Interviewer: Which surface does this antibody Fv cover on its target, a fibronectin type III domain-containing protein from Bacillaceae?

Target sequence: TDLRNRGKQQVNSLTKKLLPDAPAGLTAGTPTATSVSLSWEAVTHESGISEYRIYQDGVQVGTSATSSYQVTGLTAETTYNFEVTTVSQGIESNKSVAVSVTTAAA

Starting design: VH: EVQLVESGAEVKKPGSSVKVSCKASGGTSSDYMITWVRQAPGQGLEWVGGFHSLSGVTNYAQKFQGRVTITADESTSTAYMELTSLTSEDTAVYYCARRSLSTGESDEPWGQGTLVTVSS VL: DIQLTQSPSSLSASVGDRVTITCQASQDVRKYLNWYQQKPGKAPNLLIYDASNLQTGVPSRFRGSGSGTDFTFTISSLQPEDIATYYCQQRNAIPWTFGQGTRLEIK

Here is the predicted structure of the unmutated complex.
Amino acid sequence: TDLRNRGKQQVNSLTKKLLPDAPAGLTAGTPTATSVSLSWEAVTHESGISEYRIYQDGVQVGTSATSSYQVTGLTAETTYNFEVTTVSQGIESNKSVAVSVTTAAA
Amino acid sequence: EVQLVESGAEVKKPGSSVKVSCKASGGTSSDYMITWVRQAPGQGLEWVGGFHSLSGVTNYAQKFQGRVTITADESTSTAYMELTSLTSEDTAVYYCARRSLSTGESDEPWGQGTLVTVSS
Amino acid sequence: DIQLTQSPSSLSASVGDRVTITCQASQDVRKYLNWYQQKPGKAPNLLIYDASNLQTGVPSRFRGSGSGTDFTFTISSLQPEDIATYYCQQRNAIPWTFGQGTRLEIK
């Protein structure tokens, strides 16, 4: 049996245990012309959760220690896509299902 | 241990509104989600919407968008669901459920249900 | 919206039987699929969360499995107090949706 194959299987197993889940239930509140609040279901992990990261159109715009985040600095009447990830011990999850938000008129 | 008590049964005429309350006792978490689920007589469960306490974010099922408002009053630990423009198809038992979003066990208490009857 | 289809819609079984109910999602819900028990005149009661985790205080004869789109709920040995309607619910994406329910009766 190839030792590389056994080592690869062990690494895959450890990665599965270490990788946190992406948040479920990402939701946006009613936006203003320049902001929107996001919330999601809390993620649990054996090693705990250190933070959530918030992405706006693929670019990280913030972090949160809890299951919510207020995005600011947005442009009126503009559509944005938001995603959130979970971080546990420096390991970042896949991105959540995106939520699409169109800001209000000024 | 969190317990949820809902307001009493209501009989309403078509076109009116109803506001159901859901009072929590025993909870200390400020980070929680309230959800509202209804069940028409002899039918299955239908999600109406939810409210996240810290962010104030609400979300509603599309069929209720524009007719439902979910709010909460932290000082009384009470959540509310108001449904307007009632029709006979809104006759149902309305349940609230609460889940703490703090780390730890995900207990999910439910209220006893509030029967809303819409008849002419 | 993610539709959840339960099978069967109703069933009758004898005390001691193994009961199996399935839930199929129209889209991937990962592990975020819950099972609820509702007895007549009562609020729903969460039994299984995130596909396979037994809620505190729920008897071990109840079991859930699956991921993605295909989920299974099993009662290993049916008891008289298990007469109820069972619902699956997904919480992967808003709106949260329920299956149509499975009514379980004792022969």
């Amino acid at each position: 049996t190839d030792l590389r194959n056994r080592g690869k299987q062990q690494v895959n197993s450890l990665t599965k245990k270490l990788l946190p889940d992406a948040p479920a239930g990402l939701t946006a509140g009613t936006p203003t012309a320049t902001s929107v609040s996001l919330s999601w279901e809390a993620v649990t992990h054996e090693s705990g959760i250190s933070e959530y990261r918030i992405y706006q159109d693929g670019v990280q715009v913030g972090t949160s220690a809890t299951s919510s985040y207020q995005v600011t600095g947005l442009t009126a009447e503009t559509t944005y896509n938001f995603e959130v990830t979970t971080v546990s011990q420096g390991i970042e999850s896949n991105k959540s299902v995106a939520v699409s938000v169109t800001t209000a008129a000024a | 241990e969190v317990q949820l008590v809902e307001s009493g049964a209501e009989v309403k005429k078509p076109g009116s509104s109803v506001k159901v309350s859901c009072k929590a006792s025993g909870g200390t978490s400020s980070d929680y989600m309230i959800t509202w689920v209804r069940q028409a007589p002899g039918q299955g469960l239908e999600w109406v919407g939810g409210f996240h306490s810290l962010s104030g974010v609400t979300n509603y099922a599309q069929k209720f968008q524009g007719r439902v408002t979910i709010t909460a009053d932290e000082s009384t630990s009470t959540a509310y669901m108001e449904l307007t423009s009632l029709t006979s198809e809104d006759t149902a038992v309305y349940y609230c459920a609460r889940r703490s979003l703090s780390t730890g066990e995900s207990d999910e208490p439910w209220g006893q249900g509030t029967l809303v009857t819409v008849s002419s | 919206d993610i539709q959840l289809t339960q099978s069967p819609s109703s069933l009758s079984a004898s005390v001691g039987d193994r009961v199996t109910i399935t839930c199929q999602a129209s889209q991937d819900v990962r592990k975020y699929l819950n099972w609820y028990q509702q007895k007549p005149g009562k609020a729903p009661n969460l039994l299984i969360y995130d596909a396979s985790n037994l809620q505190t205080g729920v008897p071990s004869r109840f079991r859930g499995s699956g991921s993605g789109t295909d989920f299974t709920f099993t009662i290993s040995s049916l008891q008289p107090e298990d007469i109820a309607t069972y619902y699956c619910q997904q919480r992967n994406a808003i709106p949260w949706t329920f299956g149509q329910g499975t009514r379980l009766e004792i022969k």

Designer: Numbering each chain sequentially, the light chain mainly covers the target's loop from Asp21 to Gly25, and the heavy chain the strand around Ser39. Both reach target Glu41. All structures and binding effects here are computed, with nothing measured.

Interviewer: How does binding shift with heavy-chain H52Y plus light-chain I94L?

Designer: His52 rests on target Ser39, and Ile94 on target Gly25. Predicted binding shifts downward. No reliable pose emerges, so neither the larger ring nor the rebranched side chain can be singled out.

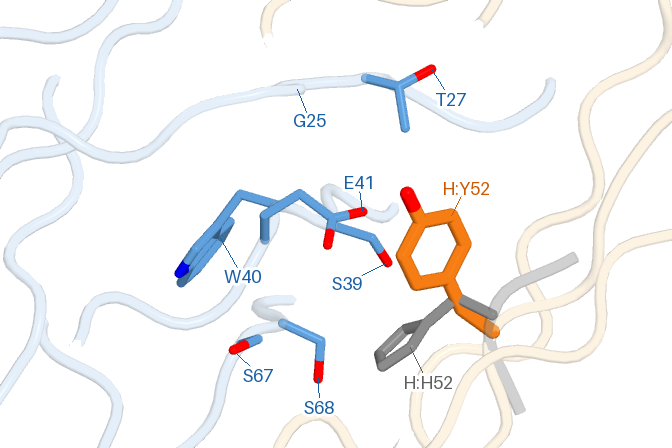
Heavy-chain H52Y near target Ser39, with the old side chain gray, the new orange and target residues blue. The close-ups each come from a single predicted structure, whose polar contacts are dashed; a bond that most other predictions lack is treated as absent in the text.

Interviewer: I can only afford improvements. Does heavy-chain D31N+S55D with light-chain R30G+Y32K qualify?

Designer: Asp31 and Ser55 graze the target near Ser67 and Ser68, respectively. Arg30 hydrogen-bonds to the target backbone at Ala22 and Pro23, and Tyr32 to target Asp21. It doesn't qualify; predicted binding falls sharply. The placement is uncertain, but losing those loop contacts could explain it.

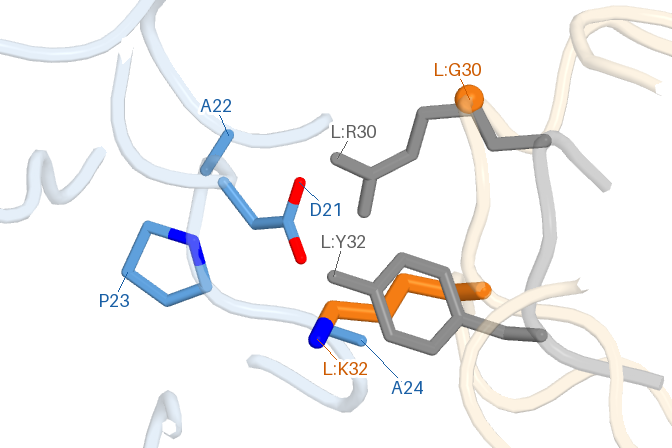
Light-chain R30G+Y32K beside target Asp21 through Ala24.

Interviewer: Is heavy-chain V57Y predicted to be the better binder?

Designer: Val57 sits against target Gly29 and Ser37 through Ser39. No, it is predicted far worse, with no dependable pose. Tyrosine is probably too bulky for this close fit.

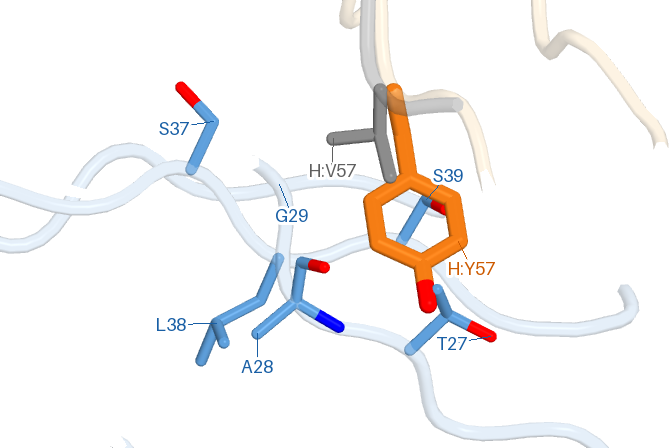
Heavy-chain V57Y overlaid on the incumbent's pose, near target Gly29 and Ser39.

Interviewer: Would heavy-chain S29F+M33A+L54E with light-chain W96S be worth keeping?

Designer: Ser29 makes no lasting contact, Met33 brushes target Glu41, Leu54 brushes target Ser68, and Trp96 leans on Glu41. Yes, predicted binding improves, making this the incumbent. Glu54 hydrogen-bonds to target Thr66, while the other new residues have no stable contact. A carboxylate plausibly suits that hydroxyl-rich patch, though its contribution isn't isolated.

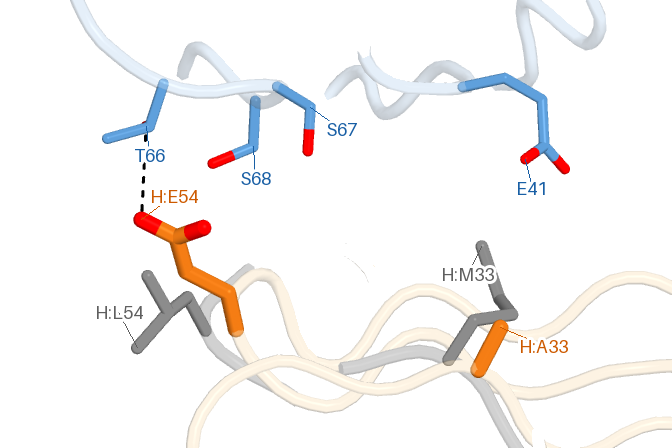
Heavy-chain M33A+L54E near target Glu41 and Thr66.

Interviewer: Does binding move with heavy-chain T103S plus light-chain Y32W?

Designer: Thr103 touches target Thr44, while Tyr32 now hydrogen-bonds to the backbone of target Ala22 and covers Ala24. It moves downward in the prediction. Ser103 meets target Ile49, and heavy-chain His52 gains a hydrogen bond to target Ser67's backbone. Trp32 lies on target Asp21 and Ala24 without tyrosine's hydrogen bond, which may be the cost.

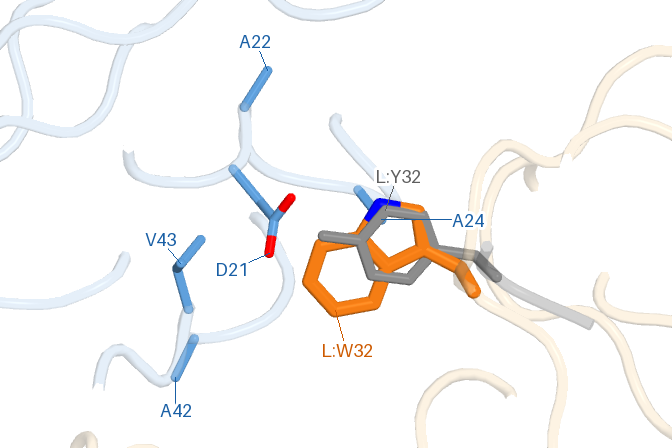
Light-chain Y32W beside target Asp21, Ala22 and Ala24.

Interviewer: Does heavy-chain E54G plus light-chain K31N make the cut?

Designer: Glu54 bonds to target Thr66, and Lys31 forms a salt bridge with target Asp21. It doesn't; predicted binding goes down. The pose is unresolved, but glycine has no side chain to bond with and asparagine no charge, so either could matter.

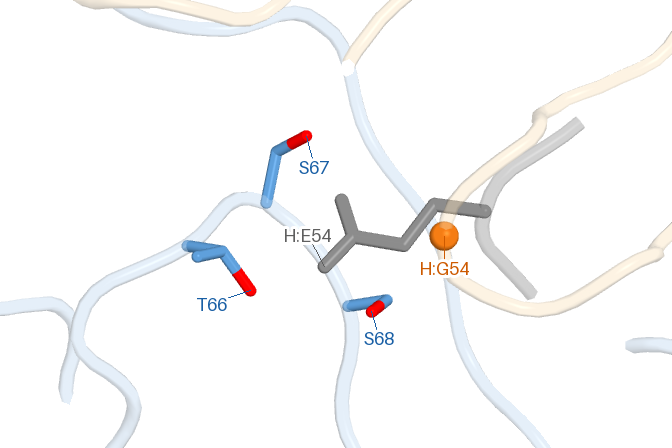
Heavy-chain E54G near target Thr66 through Ser68.

Interviewer: Is heavy-chain S55R+R99S+T103N predicted to bind better?

Designer: Ser55 now hydrogen-bonds to target Ser39, Arg99 pairs with target Glu41, and Thr103 touches target Thr44. No, predicted much worse, without a trustworthy pose. Crowding at position 55 and a lost charge pair are both candidates.

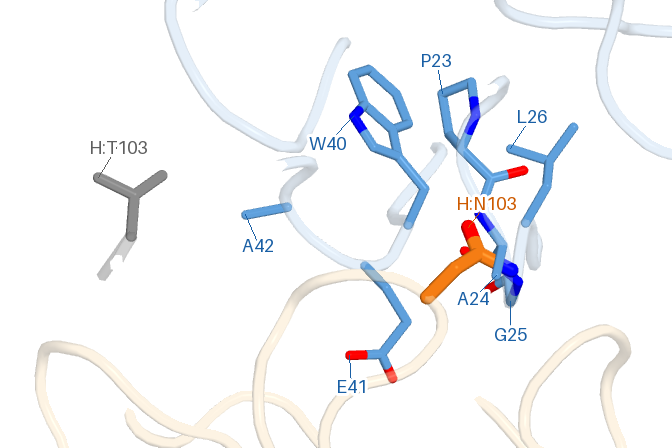
Heavy-chain T103N overlaid on the incumbent's pose, with target Trp40 through Ala42.

Interviewer: Would heavy-chain T58L with light-chain R30P+Y32G be worth adopting?

Designer: Thr58 skims target Ala28 and Gly29, while Arg30 and Tyr32 bond to the backbone around target Ala22. No, predicted binding declines steeply. The model cannot place it firmly, perhaps because proline and glycine lack the side-chain donors that held that loop.

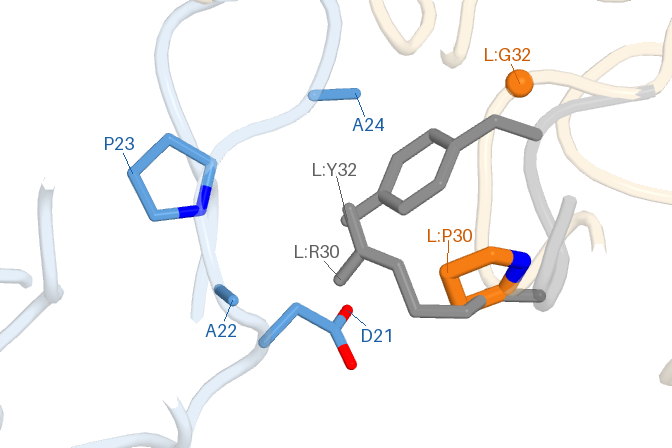
Light-chain R30P+Y32G overlaid on the incumbent's pose, beside target Asp21 through Ala24.

Interviewer: Which way does binding go with heavy-chain N59R+R99K plus light-chain Y32H?

Designer: Asn59 now only grazes target Thr27, Arg99 pairs with target Glu41, and Tyr32 holds target Ala22 and Ala24. Predicted binding shifts far downward, leaving no clear pose. Lysine keeps the charge and histidine a ring, so exact geometry may matter, unless the bulkier Arg59 is responsible.

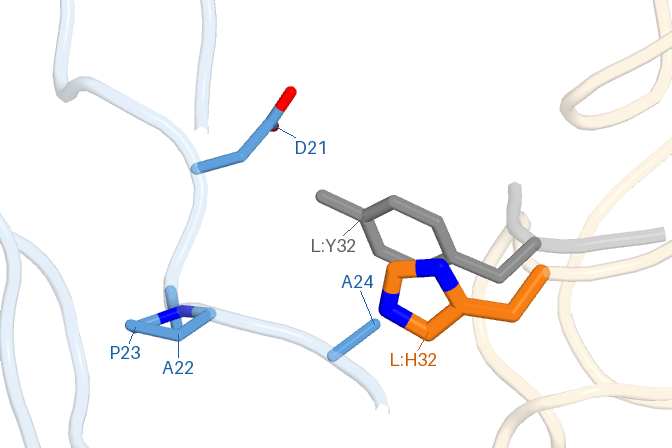
Light-chain Y32H overlaid on the incumbent's pose, near target Ala22 and Ala24.

Interviewer: Does heavy-chain S55T+L101F qualify as an improvement?

Designer: Ser55 bonds to target Ser39, and Leu101 lightly touches target Ala42 and Ser67. It doesn't; predicted binding drops. Both changes add bulk, which may fit poorly, but no settled pose shows where.

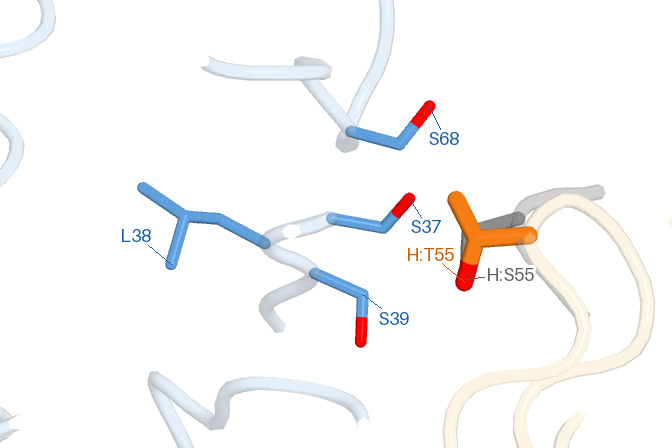
Heavy-chain S55T near target Ser39 and Ser68.

Interviewer: Is heavy-chain H52Y+L101V predicted to beat the incumbent?

Designer: His52 rests on target Ser39, and Leu101 has those same light contacts. Yes, predicted better, and both changes stay. Tyr52 spans target Thr27 and Ser39 and hydrogen-bonds to the Gly25 backbone, while Val101 makes a backbone hydrogen bond with target Ala42. Tyrosine's reach may help, so its earlier setback could reflect light-chain I94L or the different background.

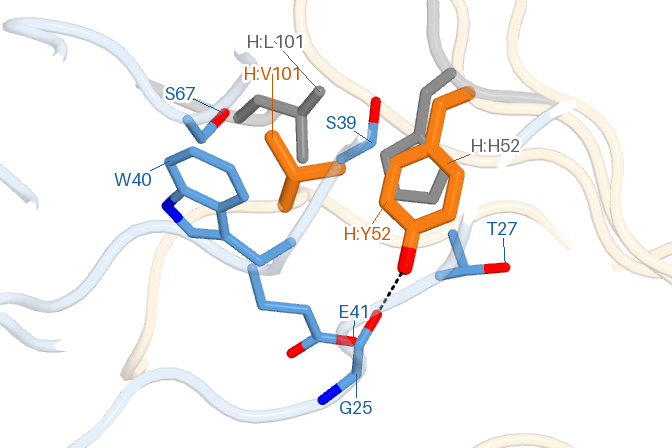
Heavy-chain H52Y+L101V with target Gly25, Thr27 and Ser39.

Interviewer: Would heavy-chain V57D plus light-chain N92M be worth retaining?

Designer: Val57 nestles against target Ala28, Gly29, Ser37 and Ser39, and Asn92 bonds backbone to backbone with target Gly25. No, predicted binding declines heavily, with no convincing pose. Methionine retains the backbone groups, so I suspect the cost of burying aspartate's charge.

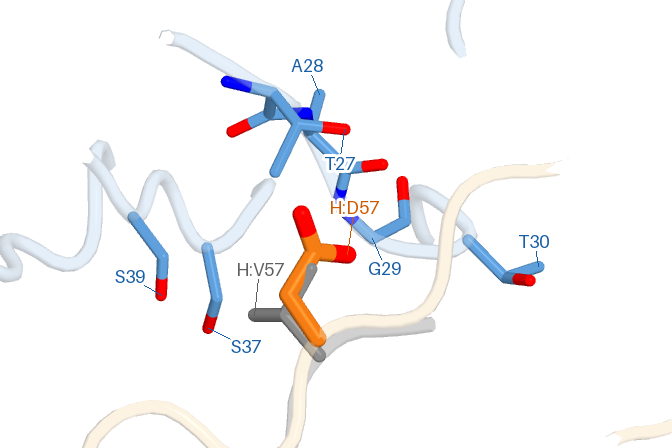
Heavy-chain V57D overlaid on the incumbent's pose, near target Gly29 and Ser37.

Interviewer: What happens to binding with heavy-chain F29S plus light-chain A93T+S96R?

Designer: Phe29 and Ser96 have no persistent target contact, and Ala93 touches target Val97. Predicted binding shifts upward, so this becomes the incumbent. Arg96 forms a salt bridge with target Glu41, the likeliest benefit, though it isn't tested alone. Thr93 skims target Gly25 and Val97, the restored Ser29 stays clear, and heavy-chain Tyr52 loses its Gly25 bond.

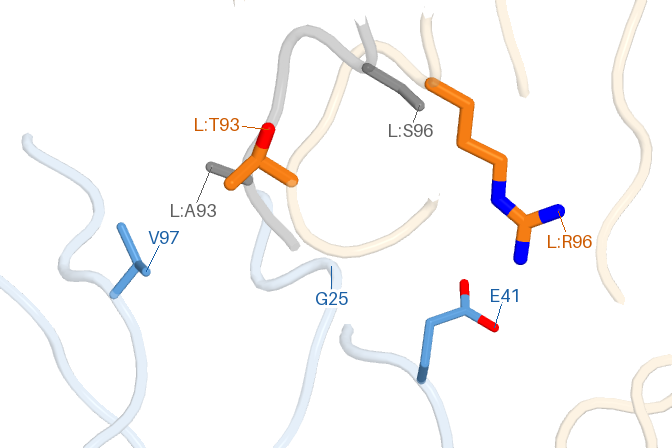
Light-chain A93T+S96R with target Gly25, Glu41 and Val97.

Interviewer: Does heavy-chain S55H+V101A earn a place in my budget?

Designer: Ser55 bonds to target Ser39, and Val101 now just brushes target Trp40, Ala42 and Ser67. It doesn't; predicted binding goes down. His55 bonds to target Ser68 instead, and Ala101 loses contact. Heavy-chain Glu105 reaches target Glu41, but Tyr52 leaves target Ser39 and Val57 leaves target Gly29, suggesting that histidine displaces its loop.

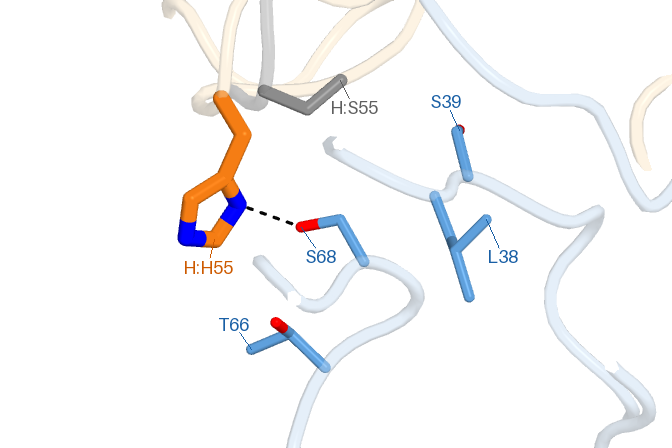
Heavy-chain S55H between target Ser39 and Ser68.

Interviewer: Is light-chain N92W predicted to be the stronger binder?

Designer: Asn92 holds target Gly25 through its backbone. Yes, predicted better, and it is carried forward. Trp92 keeps that bond and spreads across target Ala22, Ala24, Ser96 and Val97. Covering this largely nonpolar patch apparently outweighs light-chain Arg30 losing its bond to Ala22.

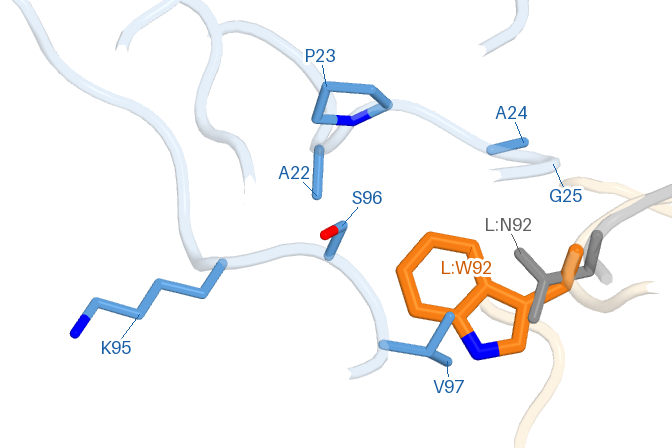
Light-chain N92W among target Ala22, Ala24, Ser96 and Val97.

Interviewer: Would light-chain Y32W+R91K+T93I be worth keeping?

Designer: Tyr32 holds target Ala22 and Ala24, Arg91 forms a salt bridge with target Glu41, and Thr93 grazes target Val97. No, predicted binding declines sharply, and the pose is undetermined. Tyrosine's hydroxyl is gone again, and lysine may pair less well than arginine's broad charged tip.

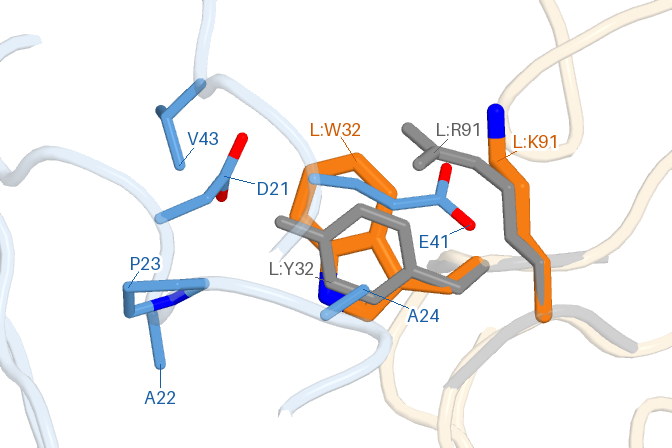
Light-chain Y32W+R91K overlaid on the incumbent's pose, near target Ala22 and Glu41.

Interviewer: Which design is best overall?

Designer: The one with heavy-chain M33A+H52Y+L54E+L101V and light-chain N92W+A93T+W96R, relative to the start. It is predicted to bind far better, with a confidently modelled interface.

Final design: VH: EVQLVESGAEVKKPGSSVKVSCKASGGTSSDYAITWVRQAPGQGLEWVGGFYSESGVTNYAQKFQGRVTITADESTSTAYMELTSLTSEDTAVYYCARRSVSTGESDEPWGQGTLVTVSS VL: DIQLTQSPSSLSASVGDRVTITCQASQDVRKYLNWYQQKPGKAPNLLIYDASNLQTGVPSRFRGSGSGTDFTFTISSLQPEDIATYYCQQRWTIPRTFGQGTRLEIK

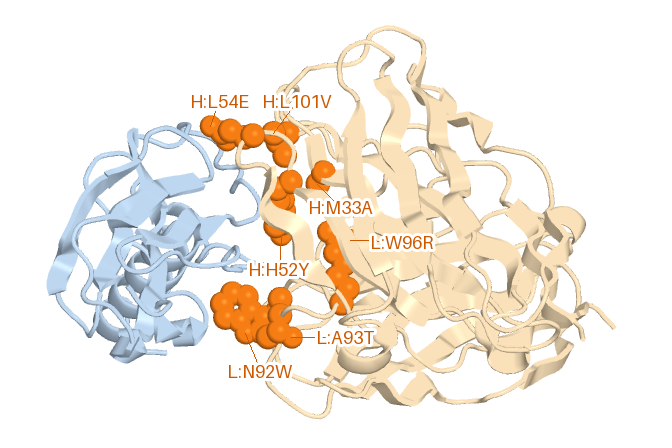
The final complex, target pale blue and binder pale orange, with side chains that differ from the start as orange spheres.

Interviewer: What does this target want from a binder?

Designer: On the light chain, the predictions favor positive charges facing the target's acids: Lys31 at Asp21, and Arg91 and Arg96 at Glu41. They also favor Tyr32's hydroxyl at the target's Ala22 backbone, Ile94 against Gly25, and a broad ring, Trp92, over the alanines and Val97. That ring is the only gain isolated by a single change.

On the heavy chain, they favor aromatic Tyr52 across target Thr27 and Ser39, an acceptor such as Glu54 at Thr66, small polar Ser55 at Ser39, and compact nonpolar Val57 against Gly29 and Ser37.

They argue against bulk at heavy-chain 57 and, from combined changes only, against charge there, enlarging heavy-chain Ser55, or replacing light-chain Tyr32 or the arginines that pair with target Glu41.